Designing a minibinder against a ferredoxin

A surface that mixes apolar side chains with charges and exposed backbone poses a problem of compensation. Covering the apolar groups is favorable, but any polar group covered with them loses water and needs a new partner. Such a surface, formed by helices and loops of a ferredoxin from the FCB group of bacteria, was the target for a 77-residue helical minibinder.

Target sequence: MSVIIFHRRNKCIGCHYCVDVAPDFFYMDEQDGKASLIDSTEKKGIFTIKVLNQLAENAKQAQSVCPMKIIEVRPLNLSST

Starting binder sequence: SMKEEAKRIFLEFVEKYKNDPKKFAEEFPKYGFPVFKVLEGEDRKKFIEYERKIAEKYPNPSKEDIRDIRDFVESVL

Modelled complex:
Amino acid sequence: MSVIIFHRRNKCIGCHYCVDVAPDFFYMDEQDGKASLIDSTEKKGIFTIKVLNQLAENAKQAQSVCPMKIIEVRPLNLSST
Amino acid sequence: SMKEEAKRIFLEFVEKYKNDPKKFAEEFPKYGFPVFKVLEGEDRKKFIEYERKIAEKYPNPSKEDIRDIRDFVESVL
Repeated sequence: MSVIIFHRRNKCIGCHYCVDVAPDFFYMDEQDGKASLIDSTEKKGIFTIKVLNQLAENAKQAQSVCPMKIIEVRPLNLSST
Repeated sequence: SMKEEAKRIFLEFVEKYKNDPKKFAEEFPKYGFPVFKVLEGEDRKKFIEYERKIAEKYPNPSKEDIRDIRDFVESVL
């Protein structure tokens, strides 16, 4: 049903690729030239947002194009482990 | 065309920084984006794979990695 989008923003190199394929989830932040995950919550340098899986297609594209592999889209599974 | 312009921008960038690997890696996002925008499918995936090799070796990507991405761009554009 839902997925969590993770963004390790501090490792972003500013390539703009994620914004190009996923403007609904990412924008280029003028303060430091890095991408920012829209409406995300930050904890320990990792930015996250929960979205319905059916709305996450562009975020999955962003995961595939990130040269730093700092974008991850994971199923929400609270009972695993 | 957009492809010819992207190719020109990227190859000039490679020539400018081919002897400065650290700066090449740091500036790559600015000059690689035009190539990303005009590539699609498998060619885009390969371009990103070449970029990853450079980014993971920062601050010291090899001259071979820089040559390989240049040769790739020349071959597909």

The target's helices contributed Y17, D20, V21, Q63, S64 and V65 to the site, and its loops contributed I13 through H16 and C66 through K69. Each candidate was made from the best design so far, called the template, and compared with it. All structures and statements about binding here came from computation rather than experiment.

1. The first candidate carried G32→P in binder helix 2, where the glycine only grazed target Y17. Were the binder to take on this swap, the predicted result would be a large loss of binding. No reliable bound arrangement emerged. Proline adds bulk and lacks the amide hydrogen that a helix uses, so it may have crowded the interface or distorted helix 2. The starting design remained the template.

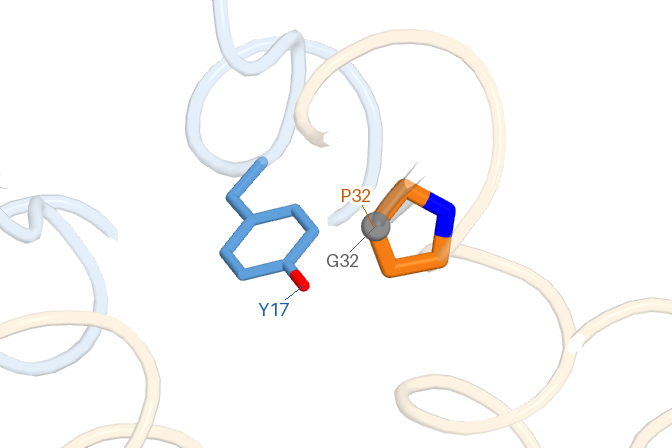
G32→P beside target Y17, with the old residue in gray, the new one in orange and the target's residues in blue. Dashes in these pictures mark polar contacts in a single prediction; the text goes by what most predictions agree on, which may be fewer bonds.

2. The swap A55→M lay in helix 3, where the alanine scarcely reached target M68. With methionine, the binder was expected to bind far more tightly. The new side chain rested against both I13 and M68 of the target. Long, flexible and apolar, it probably filled space between these loop residues that a methyl group had left open. This candidate became the template.

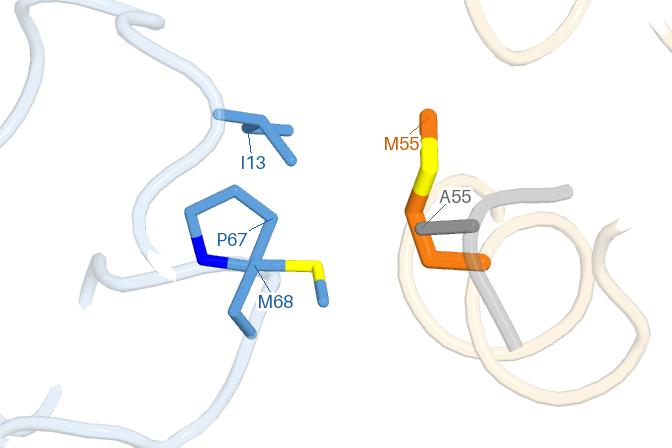
A55→M with target I13, P67 and M68.

3. The binder was changed by I48→Y/R52→T in helix 3. I48 had lain against target V65, while R52 had hydrogen-bonded to the backbone of target S64 and C66 and leaned on P67 and K69. What followed for predicted binding was severe impairment, with no credible complex. Threonine is probably too short to replace arginine's hydrogen bonds, and tyrosine may have been too large, but their effects could not be separated. Neither was kept.

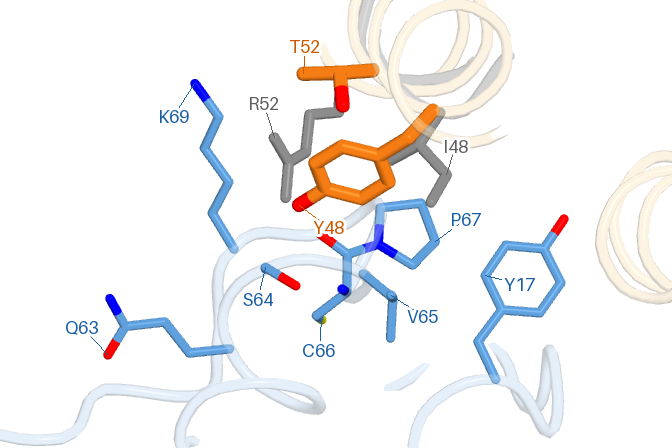
I48→Y/R52→T laid onto the template's pose, with target Y17, Q63 through P67, and K69.

4. The pair F36→W/K37→N altered helix 2, where F36 had nestled among target Y17, D20, V21 and V65, and K37 had formed a salt bridge with D20. When the pair was introduced into the template, modelled binding declined steeply, and it was discarded. Tryptophan kept the same neighbors, but asparagine hardly reached D20, and binder F33 also lost its contact there. The missing charge pair was a plausible cause, although the larger ring may have contributed.

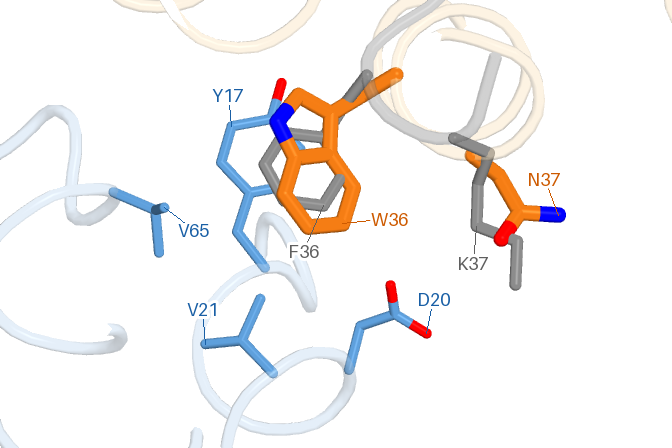
F36→W/K37→N with target Y17, D20, V21 and V65.

5. The swap I48→L exchanged the residue lying against target V65 for its isomer. Were the binder to adopt it, the computed result would be a large loss of binding. The candidate could not be placed on the target with confidence, so no contacts explained the loss. Because these side chains differ mainly in where they branch, shape seemed to matter here beyond apolar character alone. The template stood.

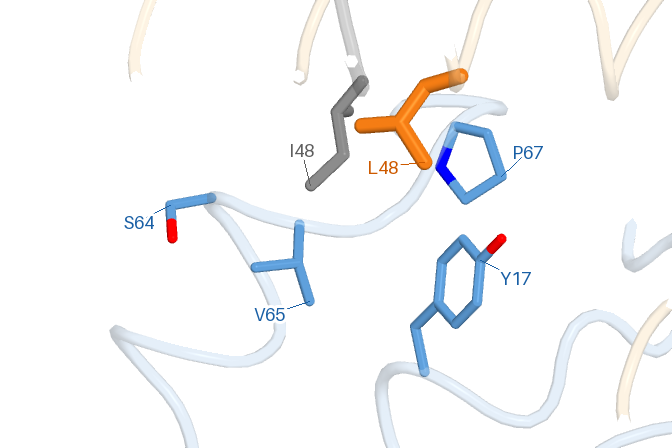
I48→L with target Y17, S64, V65 and P67.

6. This candidate combined F33→S/I48→V/E51→H/K57→S. F33 had covered target H16, Y17 and D20, and I48 had met V65. E51 had hydrogen-bonded to target Y17 and lain against that ring and P67, while K57 had no lasting contact. With these swaps, the binder was expected to bind more tightly, and all were carried forward. S33 only brushed target C15, H16 and Y17, V48 touched Y17 as well as V65, and H51 kept the glutamate's contacts. S57 stayed unengaged, but binder E56 gained a salt bridge with target K69. Valine preserved isoleucine's branching near the backbone, and histidine may have been cheaper to bury than a carboxylate, though no single swap could be credited.

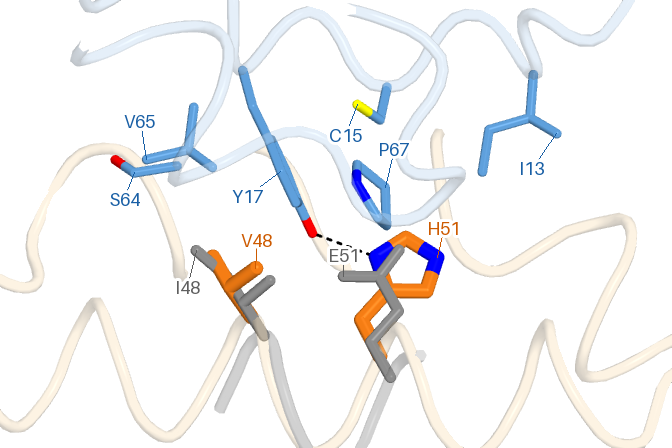
I48→V/E51→H with target I13, C15, Y17, S64, V65 and P67.

7. The binder was changed by E4→K/K45→Q, in helices 1 and 3, where neither old residue had steadily touched the target. What followed for predicted binding was enhancement, and the candidate became the template. K4 also lacked a steady contact, whereas Q45 hydrogen-bonded to the backbone of target S64. A neutral amide suits exposed backbone, making this bond a likely contributor, although the charge reversal at position 4 was never tested separately.

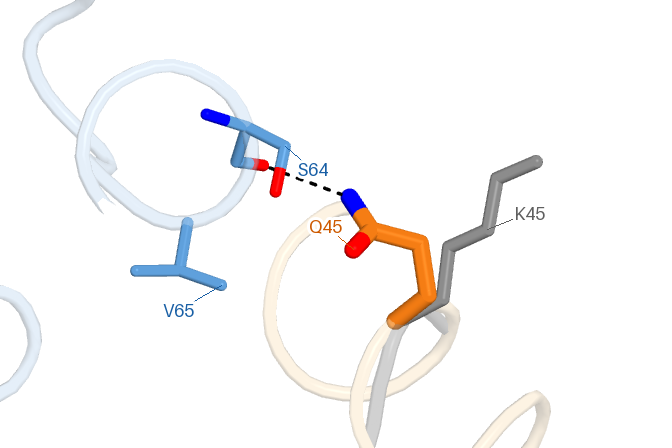
K45→Q with target S64 and V65.

8. The swap P29→N replaced a helix 2 proline that had sat against target I13 and C15. When it entered the template, computed binding fell sharply, so proline was retained. Asparagine kept both neighbors and even added a hydrogen bond to the backbone of I13. The contacts did not explain the decline, but the new bond may have failed to repay the cost of stripping water from an amide.

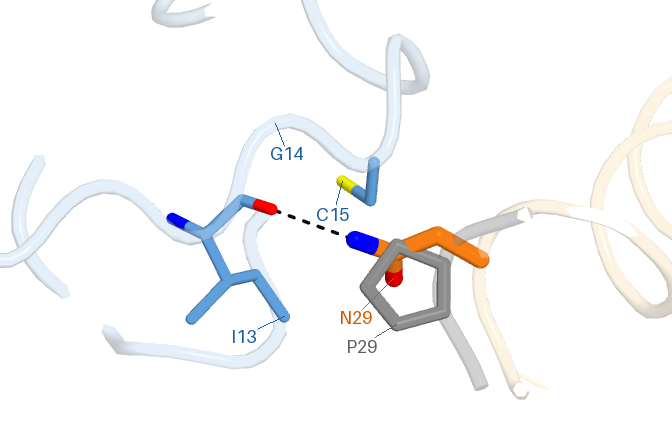
P29→N with target I13, G14 and C15.

9. The set S33→A/F36→A/M55→F/E56→Q spanned helices 2 and 3. S33 had skimmed target C15, H16 and Y17, and F36 had fitted among Y17, D20, V21 and V65. M55 had bridged target I13 and M68, and E56 had paired with K69. Were the binder to take on the set, the predicted result would be much weaker binding. No dependable pose was found, and the template was unchanged. Losing the ring at 36 or the charge at 56 could have been costly, as could a rigid ring at 55.

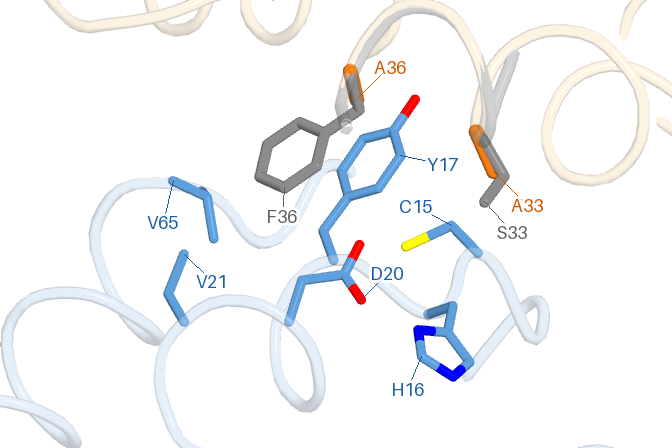
S33→A/F36→A laid onto the template's pose, with target C15, H16, Y17, D20, V21 and V65.

10. Another candidate carried G32→Y/F36→N/K37→N/Q45→T. G32 had lain just within reach of target Y17, F36 had covered the patch around Y17 and V21, K37 had paired with D20, and Q45 had bonded to the S64 backbone. With these swaps, the binder was expected to bind far less tightly, and they were dropped. Its position on the target was uncertain. Crowding at 32 and the shortening of side chains that had reached the target were both plausible causes.

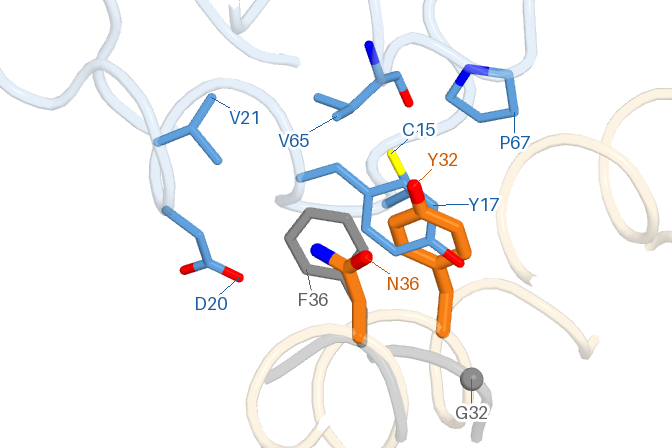
G32→Y/F36→N laid onto the template's pose, with target C15, Y17, D20, V21, V65 and P67.

11. The binder was changed by P29→F/F47→L/H51→Y/M55→Y. P29 had touched target I13 and C15, and F47, in helix 3, had grazed Y17. H51 had bonded to target Y17 and rested on P67, and M55 had spanned I13 and M68. What followed for modelled binding was heavy impairment, and the binder settled in a different pose. F29 met target I13 and made a backbone hydrogen bond with target K34, Y51 moved to I13, Y55 kept only M68, and L47 had no stable partner. The added rings may have been too bulky for the original fit. None of the swaps was kept.

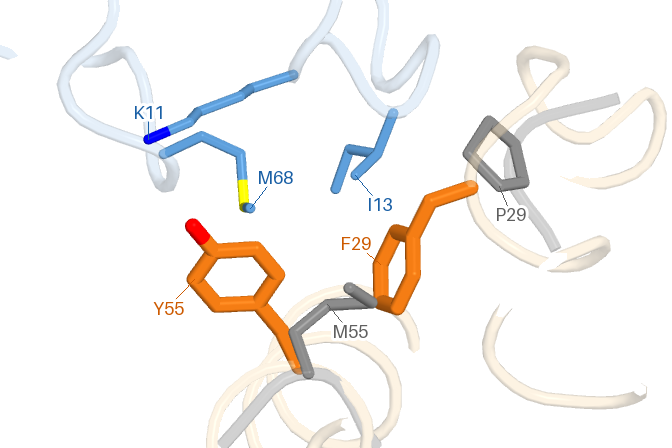
P29→F/M55→Y with the old binder laid onto the new pose, showing target K11, I13 and M68.

12. The swap R44→F lay in helix 3, where arginine had made only glancing contact with target V21. When it was introduced, predicted binding declined greatly, and the template stayed as it was. No trustworthy complex was obtained, leaving the cause unclear. A nearby valine was apparently not enough to make this a place for an aromatic ring.

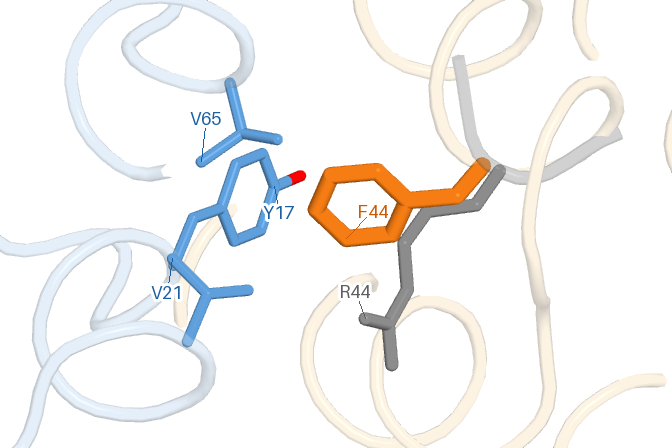
R44→F laid onto the template's pose, with target Y17, V21 and V65.

13. The swap K37→L replaced the binder's salt-bridge partner for target D20. Were the binder to accept it, the expected result would be a large loss of binding. Leucine still lay against D20 but offered the carboxylate neither a countercharge nor a hydrogen bond. Made alone, this swap suggested that lysine's value lay in its charged tip, and lysine was kept.

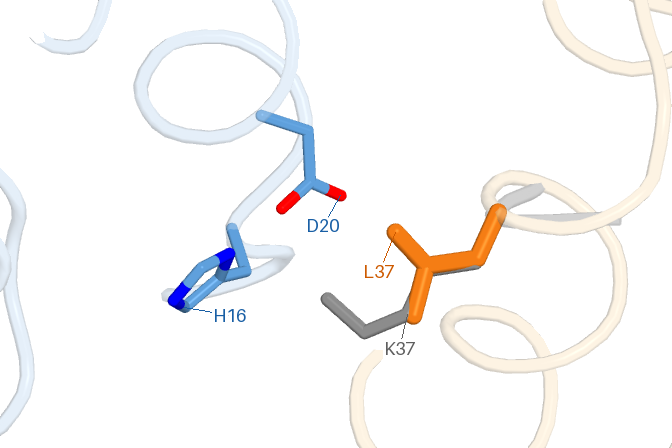
K37→L with target H16 and D20.

14. In F36→H/Q45→K/R52→K/E56→D, the old F36 had adjoined target Y17, D20, V21 and V65, and Q45 had bonded to the S64 backbone. R52 had bonded to the backbone of target Q63, S64 and C66, and E56 had paired with K69. With these swaps, the binder was expected to bind much less tightly, and no convincing pose emerged. Lysine lacks arginine's spread of hydrogen-bond donors, and aspartate is shorter than glutamate, so preserving charge may not have preserved geometry. The swaps at 36 and 45 could equally have been responsible. All were set aside.

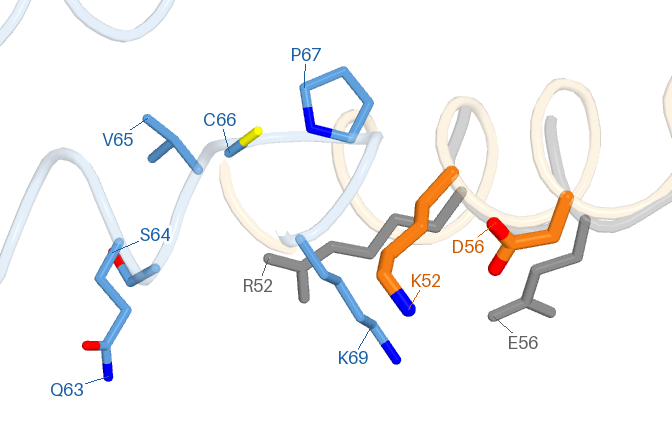
R52→K/E56→D laid onto the template's pose, with target Q63 through P67, and K69.

15. The binder was changed by P29→V/K37→H, replacing the proline against target I13 and C15 and the lysine paired with D20. What followed for computed binding was strong impairment, so the template was retained. Valine kept the proline's neighbors, histidine hydrogen-bonded to D20, and binder S33 gained a bond to the target C15 backbone. A mostly neutral histidine may have been a poor substitute for lysine, and valine lacked proline's backbone constraint, but the share of each was unknown.

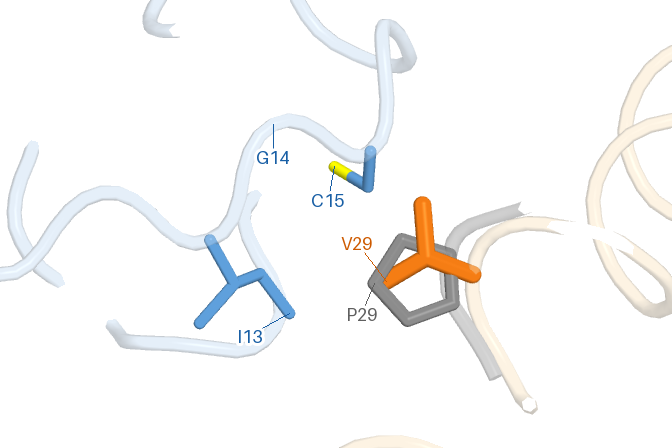
P29→V with target I13, G14 and C15.

16. The pair P29→W/R52→F replaced the same proline and the arginine bonded to the backbone of target Q63, S64 and C66. When the pair was introduced, predicted binding dropped far below that of the template, and it was rejected. W29 touched target G14 and C15 but left I13. F52 lay against target P67, M68 and K69 without hydrogen bonds, and binder F36 and K37 lost their respective packing and salt bridge with D20. The rings probably shifted the interface while failing to replace its polar contacts.

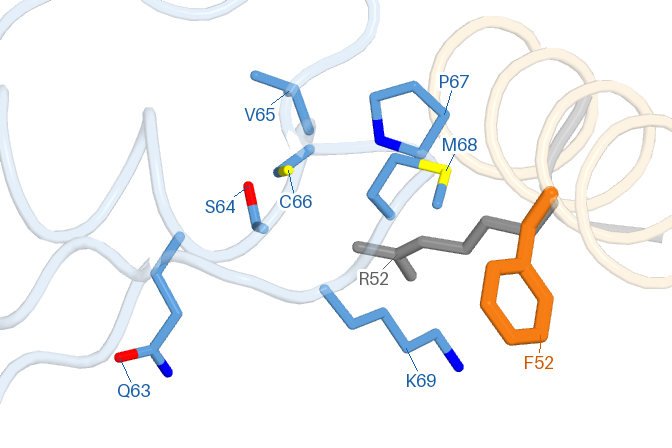
R52→F with target Q63 through K69.

The best design was candidate 7, which carried E4→K/F33→S/K45→Q/I48→V/E51→H/A55→M/K57→S. Its interface was modelled with confidence, and it was predicted to bind far better than the starting design.

Final binder sequence: SMKKEAKRIFLEFVEKYKNDPKKFAEEFPKYGSPVFKVLEGEDRQKFVEYHRKIMESYPNPSKEDIRDIRDFVESVL

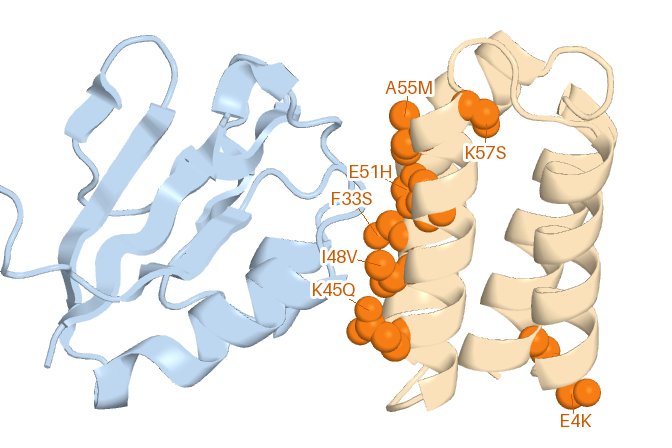
The final complex, with the target in pale blue, the binder in pale orange and the side chains that differ from the start as orange spheres.

Against this target, the predictions favored closely fitted apolar groups: proline at binder position 29 against target I13 and C15, phenylalanine at 36 among Y17, D20, V21 and V65, and a β-branched residue such as valine at 48 beside Y17 and V65. Methionine at 55, reaching target I13 and M68, gave the only gain traced to a single swap. Among polar groups they favored lysine at 37 for target D20, glutamate at 56 for K69, histidine at 51 for Y17, and glutamine at 45 and arginine at 52 for the backbone around S64. The preferences at 36, 45, 51, 52 and 56 rested on combined swaps and were less certain. The predictions disfavored proline at 32, leucine at 37 or 48, phenylalanine at 44, and every candidate that gave up the binder's P29, F36, K37 or R52.